The binder covered a largely helical surface of a bacterial N-acetyl-alpha-D-glucosaminyl-diphospho-ditrans,octacis-undecaprenol 4-epimerase, along with its adjoining loops. The design was a 64-residue minibinder with two helices.

Target: MTQRVLITGANGFVGQAVSQALLQRGDSVVGVVRRPQTTVEGVREWLFDANDFEGIDQRWPVATRCDAVIHLAARVHMKHETTADPLAAYRATNVTGALRVAAAARRAGARRFVFVSSIKAVGESSAGRPITEADEPTPTDPYGISKLEAERALIDYGRESGLEIVIVRPPLVYGPGVRANFLQLMSAIANGVPLPLGAIAARRSLLFVDNLADALVHCTTDPRAAGETFHVTDGRDLSVSELARSLATQLHAPARLIPVPVGLLSLAGRLSGRSAQVDRLIGELRLDSSHIRERLGWYPPYTVEHGLLETAAWYRSTH

Starting design: MDDDDDDEEIEENTRRMLEIARRLEEVLRNPPNDGSSFFDYFIQVVSLGIEYFRMVVDYLSPLF

The predicted pose of the binder on its target:
């Protein structure tokens, strides 16, 4: 019943939700962090600050058993990337670092390694139907490329070592504690910024952080998950327009969504040198999450409506 | 610390979007009375509109 689960990235947005879910299941949780006193109460912190997990095998505490790992730590997009070779930096953390953790955990007794990948490993758009795990991945940016490479390297390592690898590919993850551009969207809506998003109908997959946490925790134990790759979603895809309207309602803000026709948005993107960015904004990107449902009998415990309510309530209480 | 820096940047971005939106609204409220000034007015509206659009797209498109 009780497992010892090690979480990398334990102090991050997803890591806090996963930690809570594991503790609620009665598991022992070890969180690998770079700074102390940054995790949820009840998590045993392991301070490890070497870049890309270098030396983690040698510095692994002798008395620390590990039954499963949830690997959340990753190099993510930096707003002002200054490295000469961003792909190499992503690979060092996301591929080499992940393999170091997997190998060290295997030597410490781990049976299962759950790797959190990303929709970015899959692609930038869907073509009128949701993307399945069987479809050919087409990542286009260094982050997505490094995540796909990590998936493949870990799968190969699992074949060689007997470590049971599970790959989980979430789309846009949201929830209390969300950062970056989701928070930017909420700020704009809460402050009444008029946004030209009202006519965007193309749907995109979303994932509430507590649904992701539930899926990841399930993947640490279910024998049917071993060796599998799963897309995970809330089960209901929203357009940008629908997302913004729901957030406005939950933030108690006016929905100032200007219904600019999609063709005009495209034209404005070309005139402003923003064609790629506008294409992402107006385009469809849907994941087919039927495989996790069919293989594991796993369903998201929370609706997207619940997830957005919780996220907005958090925003209002902290901002 | 990183969360505080993100929050400040996000609030600044929101303030910038509101400021450009306000400037555009002000220009739209003051159309020229004289047809000879219409091209200057039109260019100003389009210029501010494109500036606003770029800002919104730059701040929100990475979400998707």
């Amino acid at each position: 019943m009780t497992q010892r689960v090690l979480i990398t990235g334990a102090n991050g947005f997803v890591g806090q939700a996963v930690s809570q879910a594991l503790l609620q299941r009665g598991d022992s949780v070890v969180g690998v962090v770079r700074r102390p006193q940054t995790t949820v109460e009840g998590v045993r912190e392991w301070l490890f600050d070497a870049n890309d997990f270098e030396g983690i095998d040698q510095r692994w505490p002798v008395a620390t058993r590990c039954d499963a790992v949830i690997h959340l730590a990753a190099r993510v997009h930096m707003k002002h990337e200054t490295t000469a070779d961003p792909l190499a930096a992503y690979r060092a953390t996301n591929v080499t670092g992940a393999l170091r953790v997997a190998a060290a955990a295997r030597r410490a007794g781990a049976r299962r390694f759950v790797f959190v990948s990303s929709i970015k490993a899959v692609g930038e758009s869907s073509a009128g139907r949701p993307i399945t795990e069987a479809d050919e991945p087409t990542p286009t940016d260094p982050y997505g490329i490094s995540k796909l490479e990590a998936e493949r390297a870990l799968i190969d390592y699992g074949r060689e070592s007997g470590l049971e690898i599970v790959i989980v590919r979430p789309p846009l993850v949201y929830g209390p504690g969300v950062r970056a551009n989701f928070l930017q969207l909420m700020s704009a809506i809460a402050n009444g910024v008029p946004l030209p998003l009202g006519a965007i109908a193309a749907r995109r997959s979303l994932l509430f952080v507590d649904n992701l946490a539930d899926a990841l925790v399930h993947c640490t134990t279910d024998p049917r998950a071993a060796g599998e790759t799963f897309h995970v979603t809330d089960g209901r895809d929203l357009s940008v327009s629908e997302l913004a309207r729901s957030l406005a309602t939950q933030l108690h803000a006016p929905a100032r969504l200007i219904p600019v026709p999609v063709g005009l948005l495209s034209l404005a993107g070309r005139l402003s040198g923003r064609s790629a960015q506008v294409d992402r904004l107006i385009g469809e990107l849907r994941l087919d999450s039927s495989h996790i449902r069919e293989r594991l009998g796993w369903y998201p415990p929370y609706t997207v409506e619940h997830g957005l309510l919780e996220t907005a309530a958090w925003y209002r209480s902290t901002h | 610390m990183d969360d505080d820096d993100d929050d400040e940047e996000i609030e600044e971005n929101t303030r910038r979007m509101l400021e450009i939106a306000r400037r555009l609204e002000e220009v739209l409220r003051n159309p020229p009375n004289d047809g000879s000034s219409f091209f200057d007015y039109f260019i100003q509206v389009v210029s501010l509109g494109i500036e606003y659009f770029r800002m919104v797209v730059d701040y929100l498109s990475p979400l998707f």

All structures were modelled, and each effect came from comparing predicted interfaces, with nothing measured. Every variant was built on the reference, the best design up to that point. Mutated residues below are the binder's, and the residues they contacted are the target's.

## Variant 1

Threonine 14 to serine, leucine 18 to asparagine and leucine 63 to glutamate came first. Thr14 had hydrogen-bonded to Gln184 and Ser187, Leu18 had touched Val193, and Leu63 had nestled among Leu172, Asn181, Phe182 and Leu185.

The predicted outcome was a loss of affinity. Ser14 and Asn18 added hydrogen bonds to the target backbone, but Glu63 left its site for His77. A charge may have suited that greasy hollow poorly.

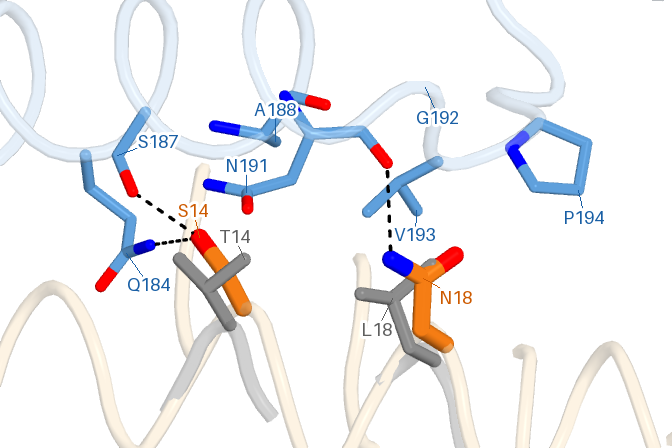
Threonine 14 to serine and leucine 18 to asparagine near target Ser187, Asn191 and Val193, with old side chains gray, new ones orange and target residues blue. These views use one predicted model apiece and draw its polar contacts as dashes; the description keeps to bonds found in a majority of the models.

## Variant 2

This variant combined aspartate 7 to phenylalanine, methionine 17 to glutamate and phenylalanine 53 to leucine. Asp7 had grazed Leu183 and His319, Met17 had met Val193, and Phe53 had spanned Leu265, Ala268, Gly269 and Val278.

The computed effect on binding was negative. Phe7 settled against Leu183 and His319, but Leu53 reached only Ala268, and Glu17 put a charge beside Val193. Poorer hydrophobic coverage probably outweighed the gain.

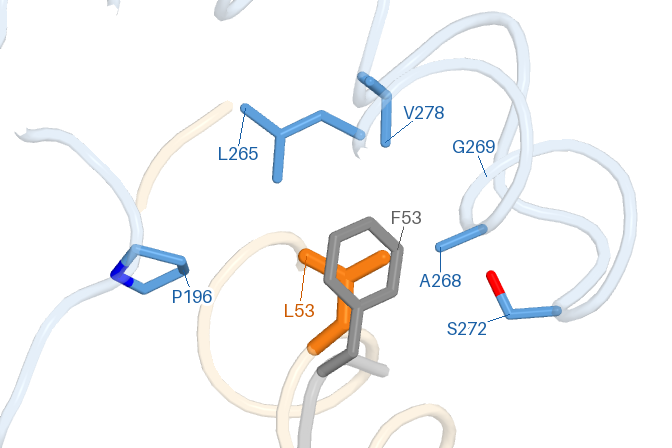
Phenylalanine 53 to leucine beside target Leu265, Ala268 and Val278.

## Variant 3

The mutations were glutamate 9 to leucine, isoleucine 10 to methionine and leucine 18 to phenylalanine. Glu9 had formed a salt bridge with Lys79, Ile10 had rested on Leu183 and Gln184, and Leu18 on Val193.

The predicted grip loosened greatly. Met10 reached Ser187 and Phe18 reached Gly192, while Leu9 only brushed Gln184. The lost salt bridge or the reshaped packing could have been responsible.

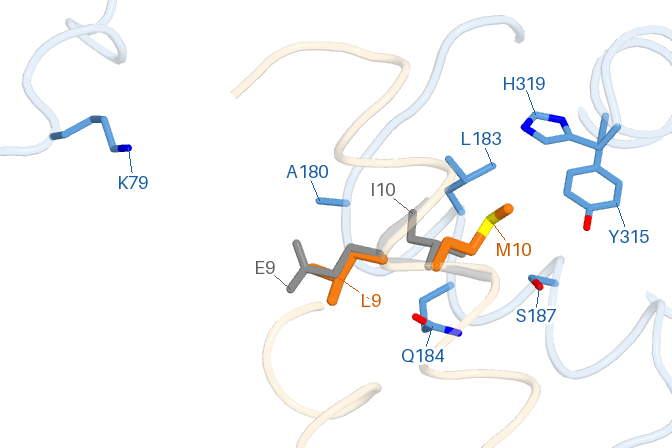
Isoleucine 10 to methionine and glutamate 9 to leucine near target Lys79, Leu183 and Gln184.

## Variant 4

Valine 56 to alanine accompanied aspartate 58 to glutamate. Val56 had lain against Leu195 and Pro196, and Asp58 had paired with Arg274.

Predicted affinity fell. Ala56 kept only Pro196, and Glu58 found no stable partner. Both losses plausibly mattered, and keeping the charge did not keep the salt bridge.

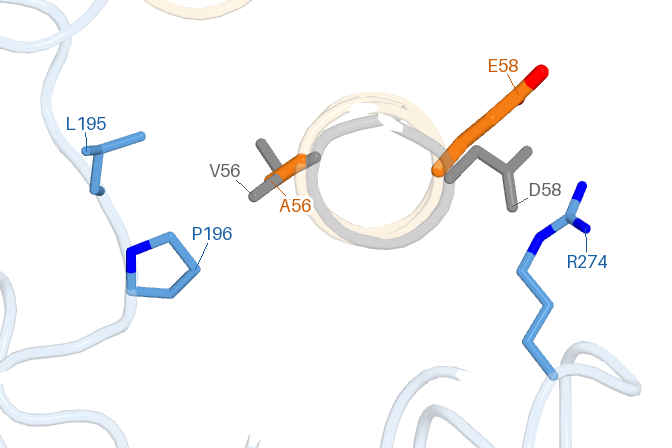
Valine 56 to alanine and aspartate 58 to glutamate near target Leu195, Pro196 and Arg274.

## Variant 5

Next came aspartate 7 to glutamate and tyrosine 52 to histidine. Asp7 had skimmed Leu183 and His319, while Tyr52 had leaned on Pro194 and hydrogen-bonded to its backbone.

The computed outcome was positive for binding, and this variant became the reference. Glu7 hydrogen-bonded to His319, and His52 kept the Pro194 bond with less packing. Glutamate's extra reach was a likely benefit, though it was not tested alone.

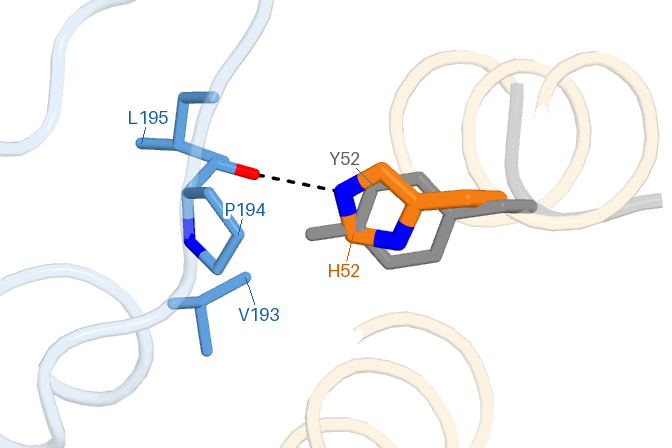
Tyrosine 52 to histidine beside target Pro194.

## Variant 6

The mutations were asparagine 13 to aspartate, phenylalanine 53 to glutamine and phenylalanine 64 to tyrosine. Asn13 had hydrogen-bonded to Gln184, Phe53 had covered the patch around Ala268, and Phe64 had contacted Arg204, Val240, Arg280 and Leu281.

The modelled grip loosened. Asp13 disengaged, and binder Ile10 and Thr14 also lost their hydrogen bonds to target Gln184. Gln53 held only Leu265, while Tyr64 kept its packing but lost a backbone bond to Arg204. The disrupted polar network and uncovered patch seemed the likeliest causes.

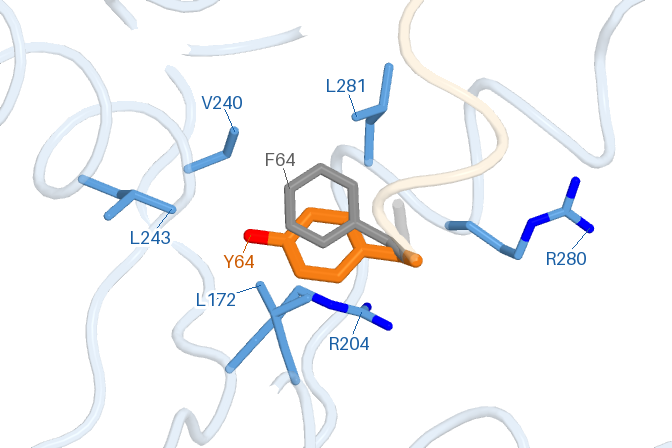
Phenylalanine 64 to tyrosine among target Arg204, Val240, Arg280 and Leu281.

## Variant 7

Methionine 1 to glutamine was paired with valine 57 to methionine. Met1 had lacked a lasting contact, and Val57 had touched Arg274, Gln277 and Val278.

The prediction was essentially no change in affinity, so the reference stood. Gln1 brushed Arg35, and Met57 exchanged Gln277 for Leu281, apparently an even trade.

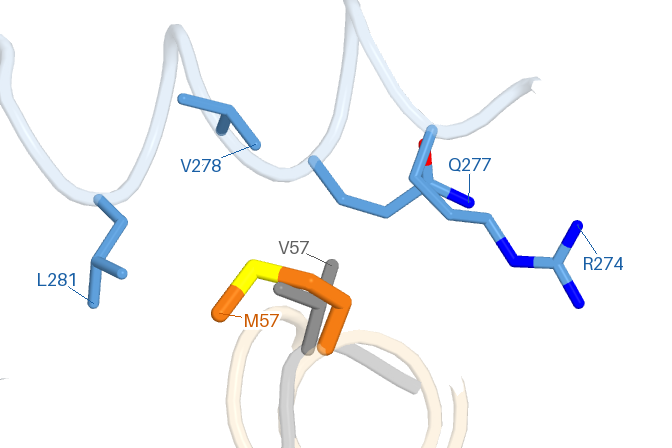
Valine 57 to methionine near target Arg274, Val278 and Leu281.

## Variant 8

This variant carried methionine 17 to asparagine and leucine 60 to isoleucine. Met17 had rested on Val193, and Leu60 on Gln184 and Leu185.

Against the reference, the computed result was negative for binding. Asn17 still met Val193, but with a polar group, and Ile60 lost Gln184. Either polarity at 17 or altered branching at 60 could have spoiled the fit.

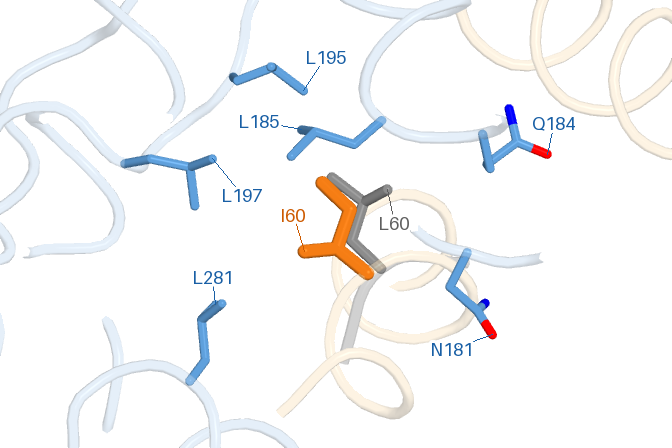
Leucine 60 to isoleucine beside target Gln184 and Leu185.

## Variant 9

The mutations were glutamate 25 to asparagine and proline 62 to glutamine. Glu25 had formed a salt bridge with Arg256, and Pro62 had sat against Asn181.

The predicted hold on the target weakened. Asn25 had no steady partner, and Gln62 only grazed Asn181 and Arg280. Besides these losses, removing proline's rigid ring may have unsettled the end of the binder's second helix.

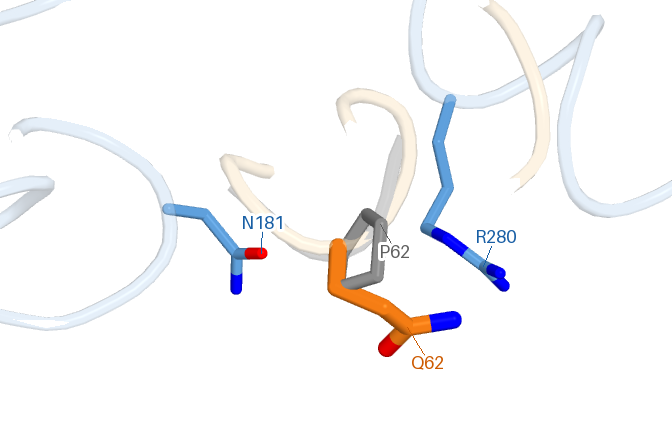
Proline 62 to glutamine near target Asn181 and Arg280.

## Variant 10

Aspartate 2 to tyrosine, aspartate 5 to leucine and serine 61 to alanine were made together. Neither aspartate, both in the N-terminal loop, had held a stable contact. Ser61 had touched Gln277.

The predicted outcome was a gain of affinity, making this the reference. Tyr2 lay on Met78 and Lys79, with its backbone hydrogen-bonded to Asn181. Leu5 met Ala180 and Asn181, Ala61 kept Gln277, and binder Met1 and Asp3 gained packing contacts. Replacing idle charges with hydrophobic groups probably helped the loop dock.

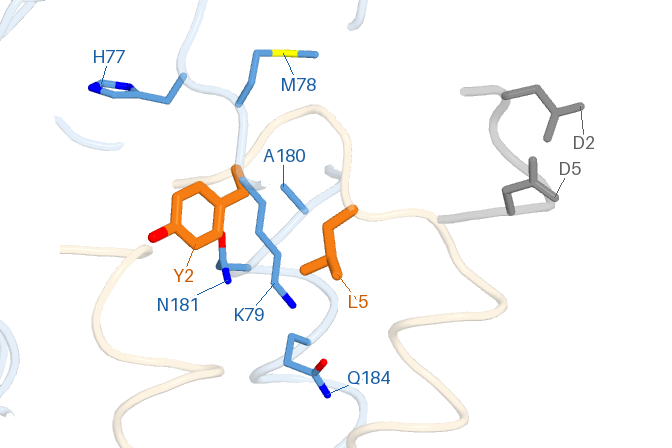
Aspartate 2 to tyrosine and aspartate 5 to leucine near target Met78, Lys79, Ala180 and Asn181, with the old binder laid onto the new pose.

## Variant 11

The mutations were aspartate 4 to proline, isoleucine 10 to leucine and alanine 61 to phenylalanine. Asp4 had hydrogen-bonded to the backbone of Lys79 and His80, Ile10 had contacted Leu183 and Gln184, and Ala61 had met Gln277.

The computed effect on binding was strongly negative. Leu10 added Ser187 and Phe61 added Arg280 and Leu281, but Pro4 disengaged, and binder Met1 and Tyr2 lost contacts. Proline could not replace aspartate's hydrogen bonds, which may have freed the loop.

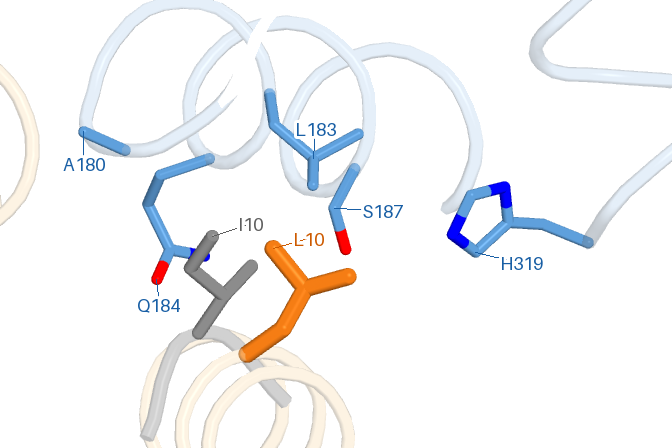
Isoleucine 10 to leucine near target Leu183, Gln184 and Ser187.

## Variant 12

Isoleucine 10 to valine joined leucine 63 to alanine. Ile10 had rested on Leu183 and Gln184, and Leu63 had occupied the hollow by Leu172, Phe182 and Leu185.

The modelled grip neither tightened nor loosened appreciably. Val10 preserved its contacts, while Ala63 touched only Asn181. Filling the hollow seemed dispensable, perhaps because binder Phe64 gained target Leu243.

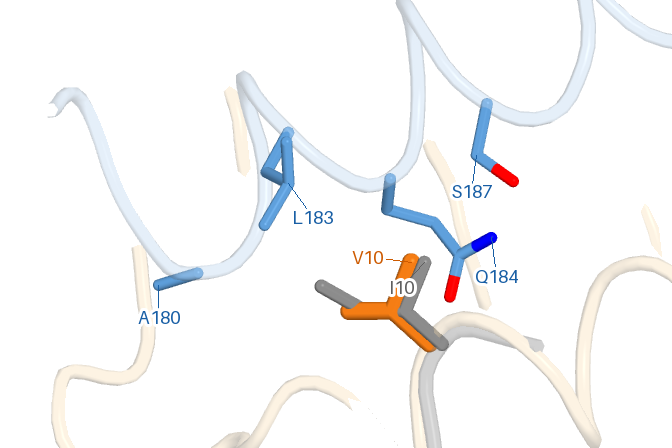
Isoleucine 10 to valine beside target Leu183 and Gln184.

## Variant 13

Methionine 1 to glutamine was tried with isoleucine 10 to valine. In this reference, Met1 had touched Ala180 and Asn181, and Ile10 had touched Leu183 and Gln184.

Predicted affinity was about unchanged. Both replacements kept those contacts, and Gln1 added a hydrogen bond to the Phe182 backbone. That bond may only have repaid the cost of shedding water.

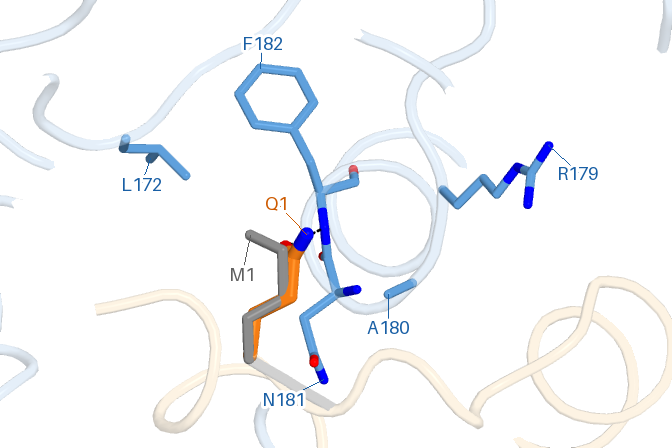
Methionine 1 to glutamine near target Ala180, Asn181 and Phe182.

## Variant 14

Methionine 1 to glutamine and isoleucine 10 to valine returned with valine 57 to methionine. Met1 had lain by Ala180, Ile10 by Leu183, and Val57 by Arg274, Gln277 and Val278.

The computed outcome was roughly flat for binding. Gln1 and Val10 behaved as before, and Met57 again swapped Gln277 for Leu281. Comparison with variant 13 suggested that either hydrophobic residue served at 57.

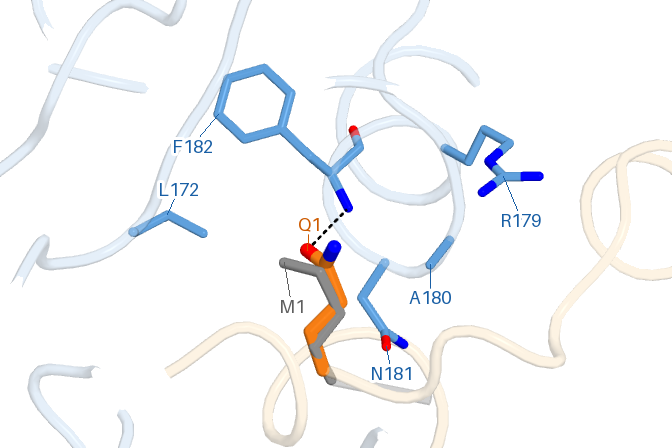
Methionine 1 to glutamine beside target Ala180, Asn181 and Phe182.

## Variant 15

Phenylalanine 38 to glutamate accompanied leucine 63 to alanine. Phe38 had made no lasting target contact, while Leu63 had filled its hollow.

The predicted grip stayed about the same. Glu38 remained off the interface, Ala63 kept only Asn181, and binder Phe64 again reached target Leu243. Binder Glu25 lost its salt bridge to target Arg256, suggesting that this pair was not essential.

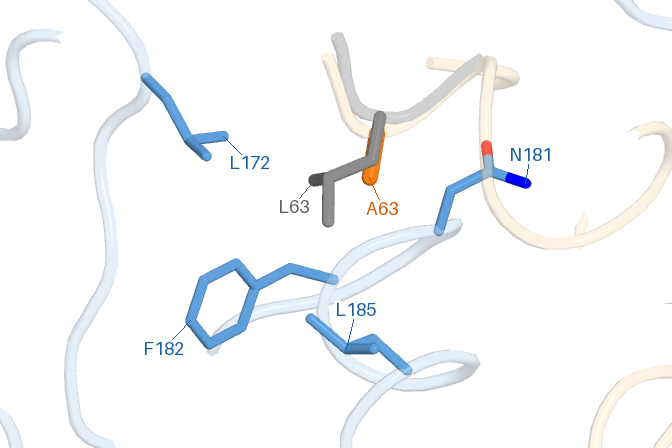
Leucine 63 to alanine near target Leu172, Asn181, Phe182 and Leu185.

## The resulting design

Variant 10 was best overall, with a confidently modelled interface and better predicted binding than the start. It carried Tyr2, Leu5, Glu7, His52 and Ala61.

Final design: MYDDLDEEEIEENTRRMLEIARRLEEVLRNPPNDGSSFFDYFIQVVSLGIEHFRMVVDYLAPLF

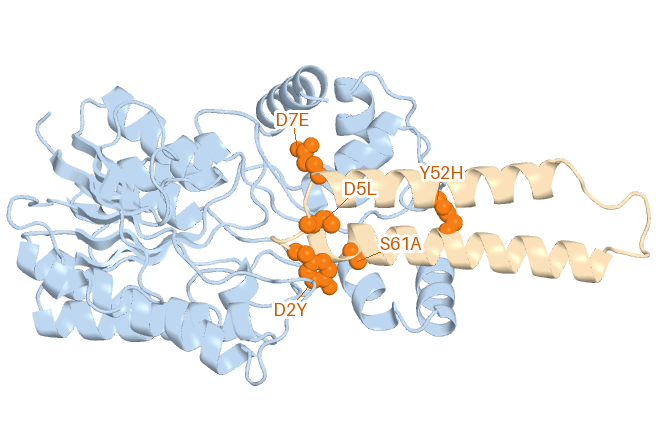
The final complex, with the target pale blue, the binder pale orange and side chains that differ from the start as orange spheres.

Because mutations came in groups, single-position preferences remained inferences. The predictions favored a docked N-terminal loop, with hydrophobic side chains at binder positions 2 and 5 and Asp4 bonded to the target backbone. In the first helix, they favored Glu7 reaching target His319, Glu9 pairing with Lys79, and Asn13 and Thr14 bonding to Gln184. Isoleucine or valine suited position 10, and Met17 and Leu18 covered target Val193.

In the second helix and tail, the predictions favored Phe53 across the patch at target Ala268, Val56 against Leu195 and Pro196, Asp58 paired with Arg274, and Leu60 on Leu185. Binder His52 bonded to the target backbone, Ala61 and Pro62 were retained, and Phe64 packed by target Val240 and Leu281. Positions 1, 38 and 57 tolerated the substitutions tried, and 63 accepted alanine. The predictions argued against charged or polar groups at 17, 53 and 63, smaller side chains at 53 and 56, proline at 4, and adding bulk at the expense of established hydrogen bonds.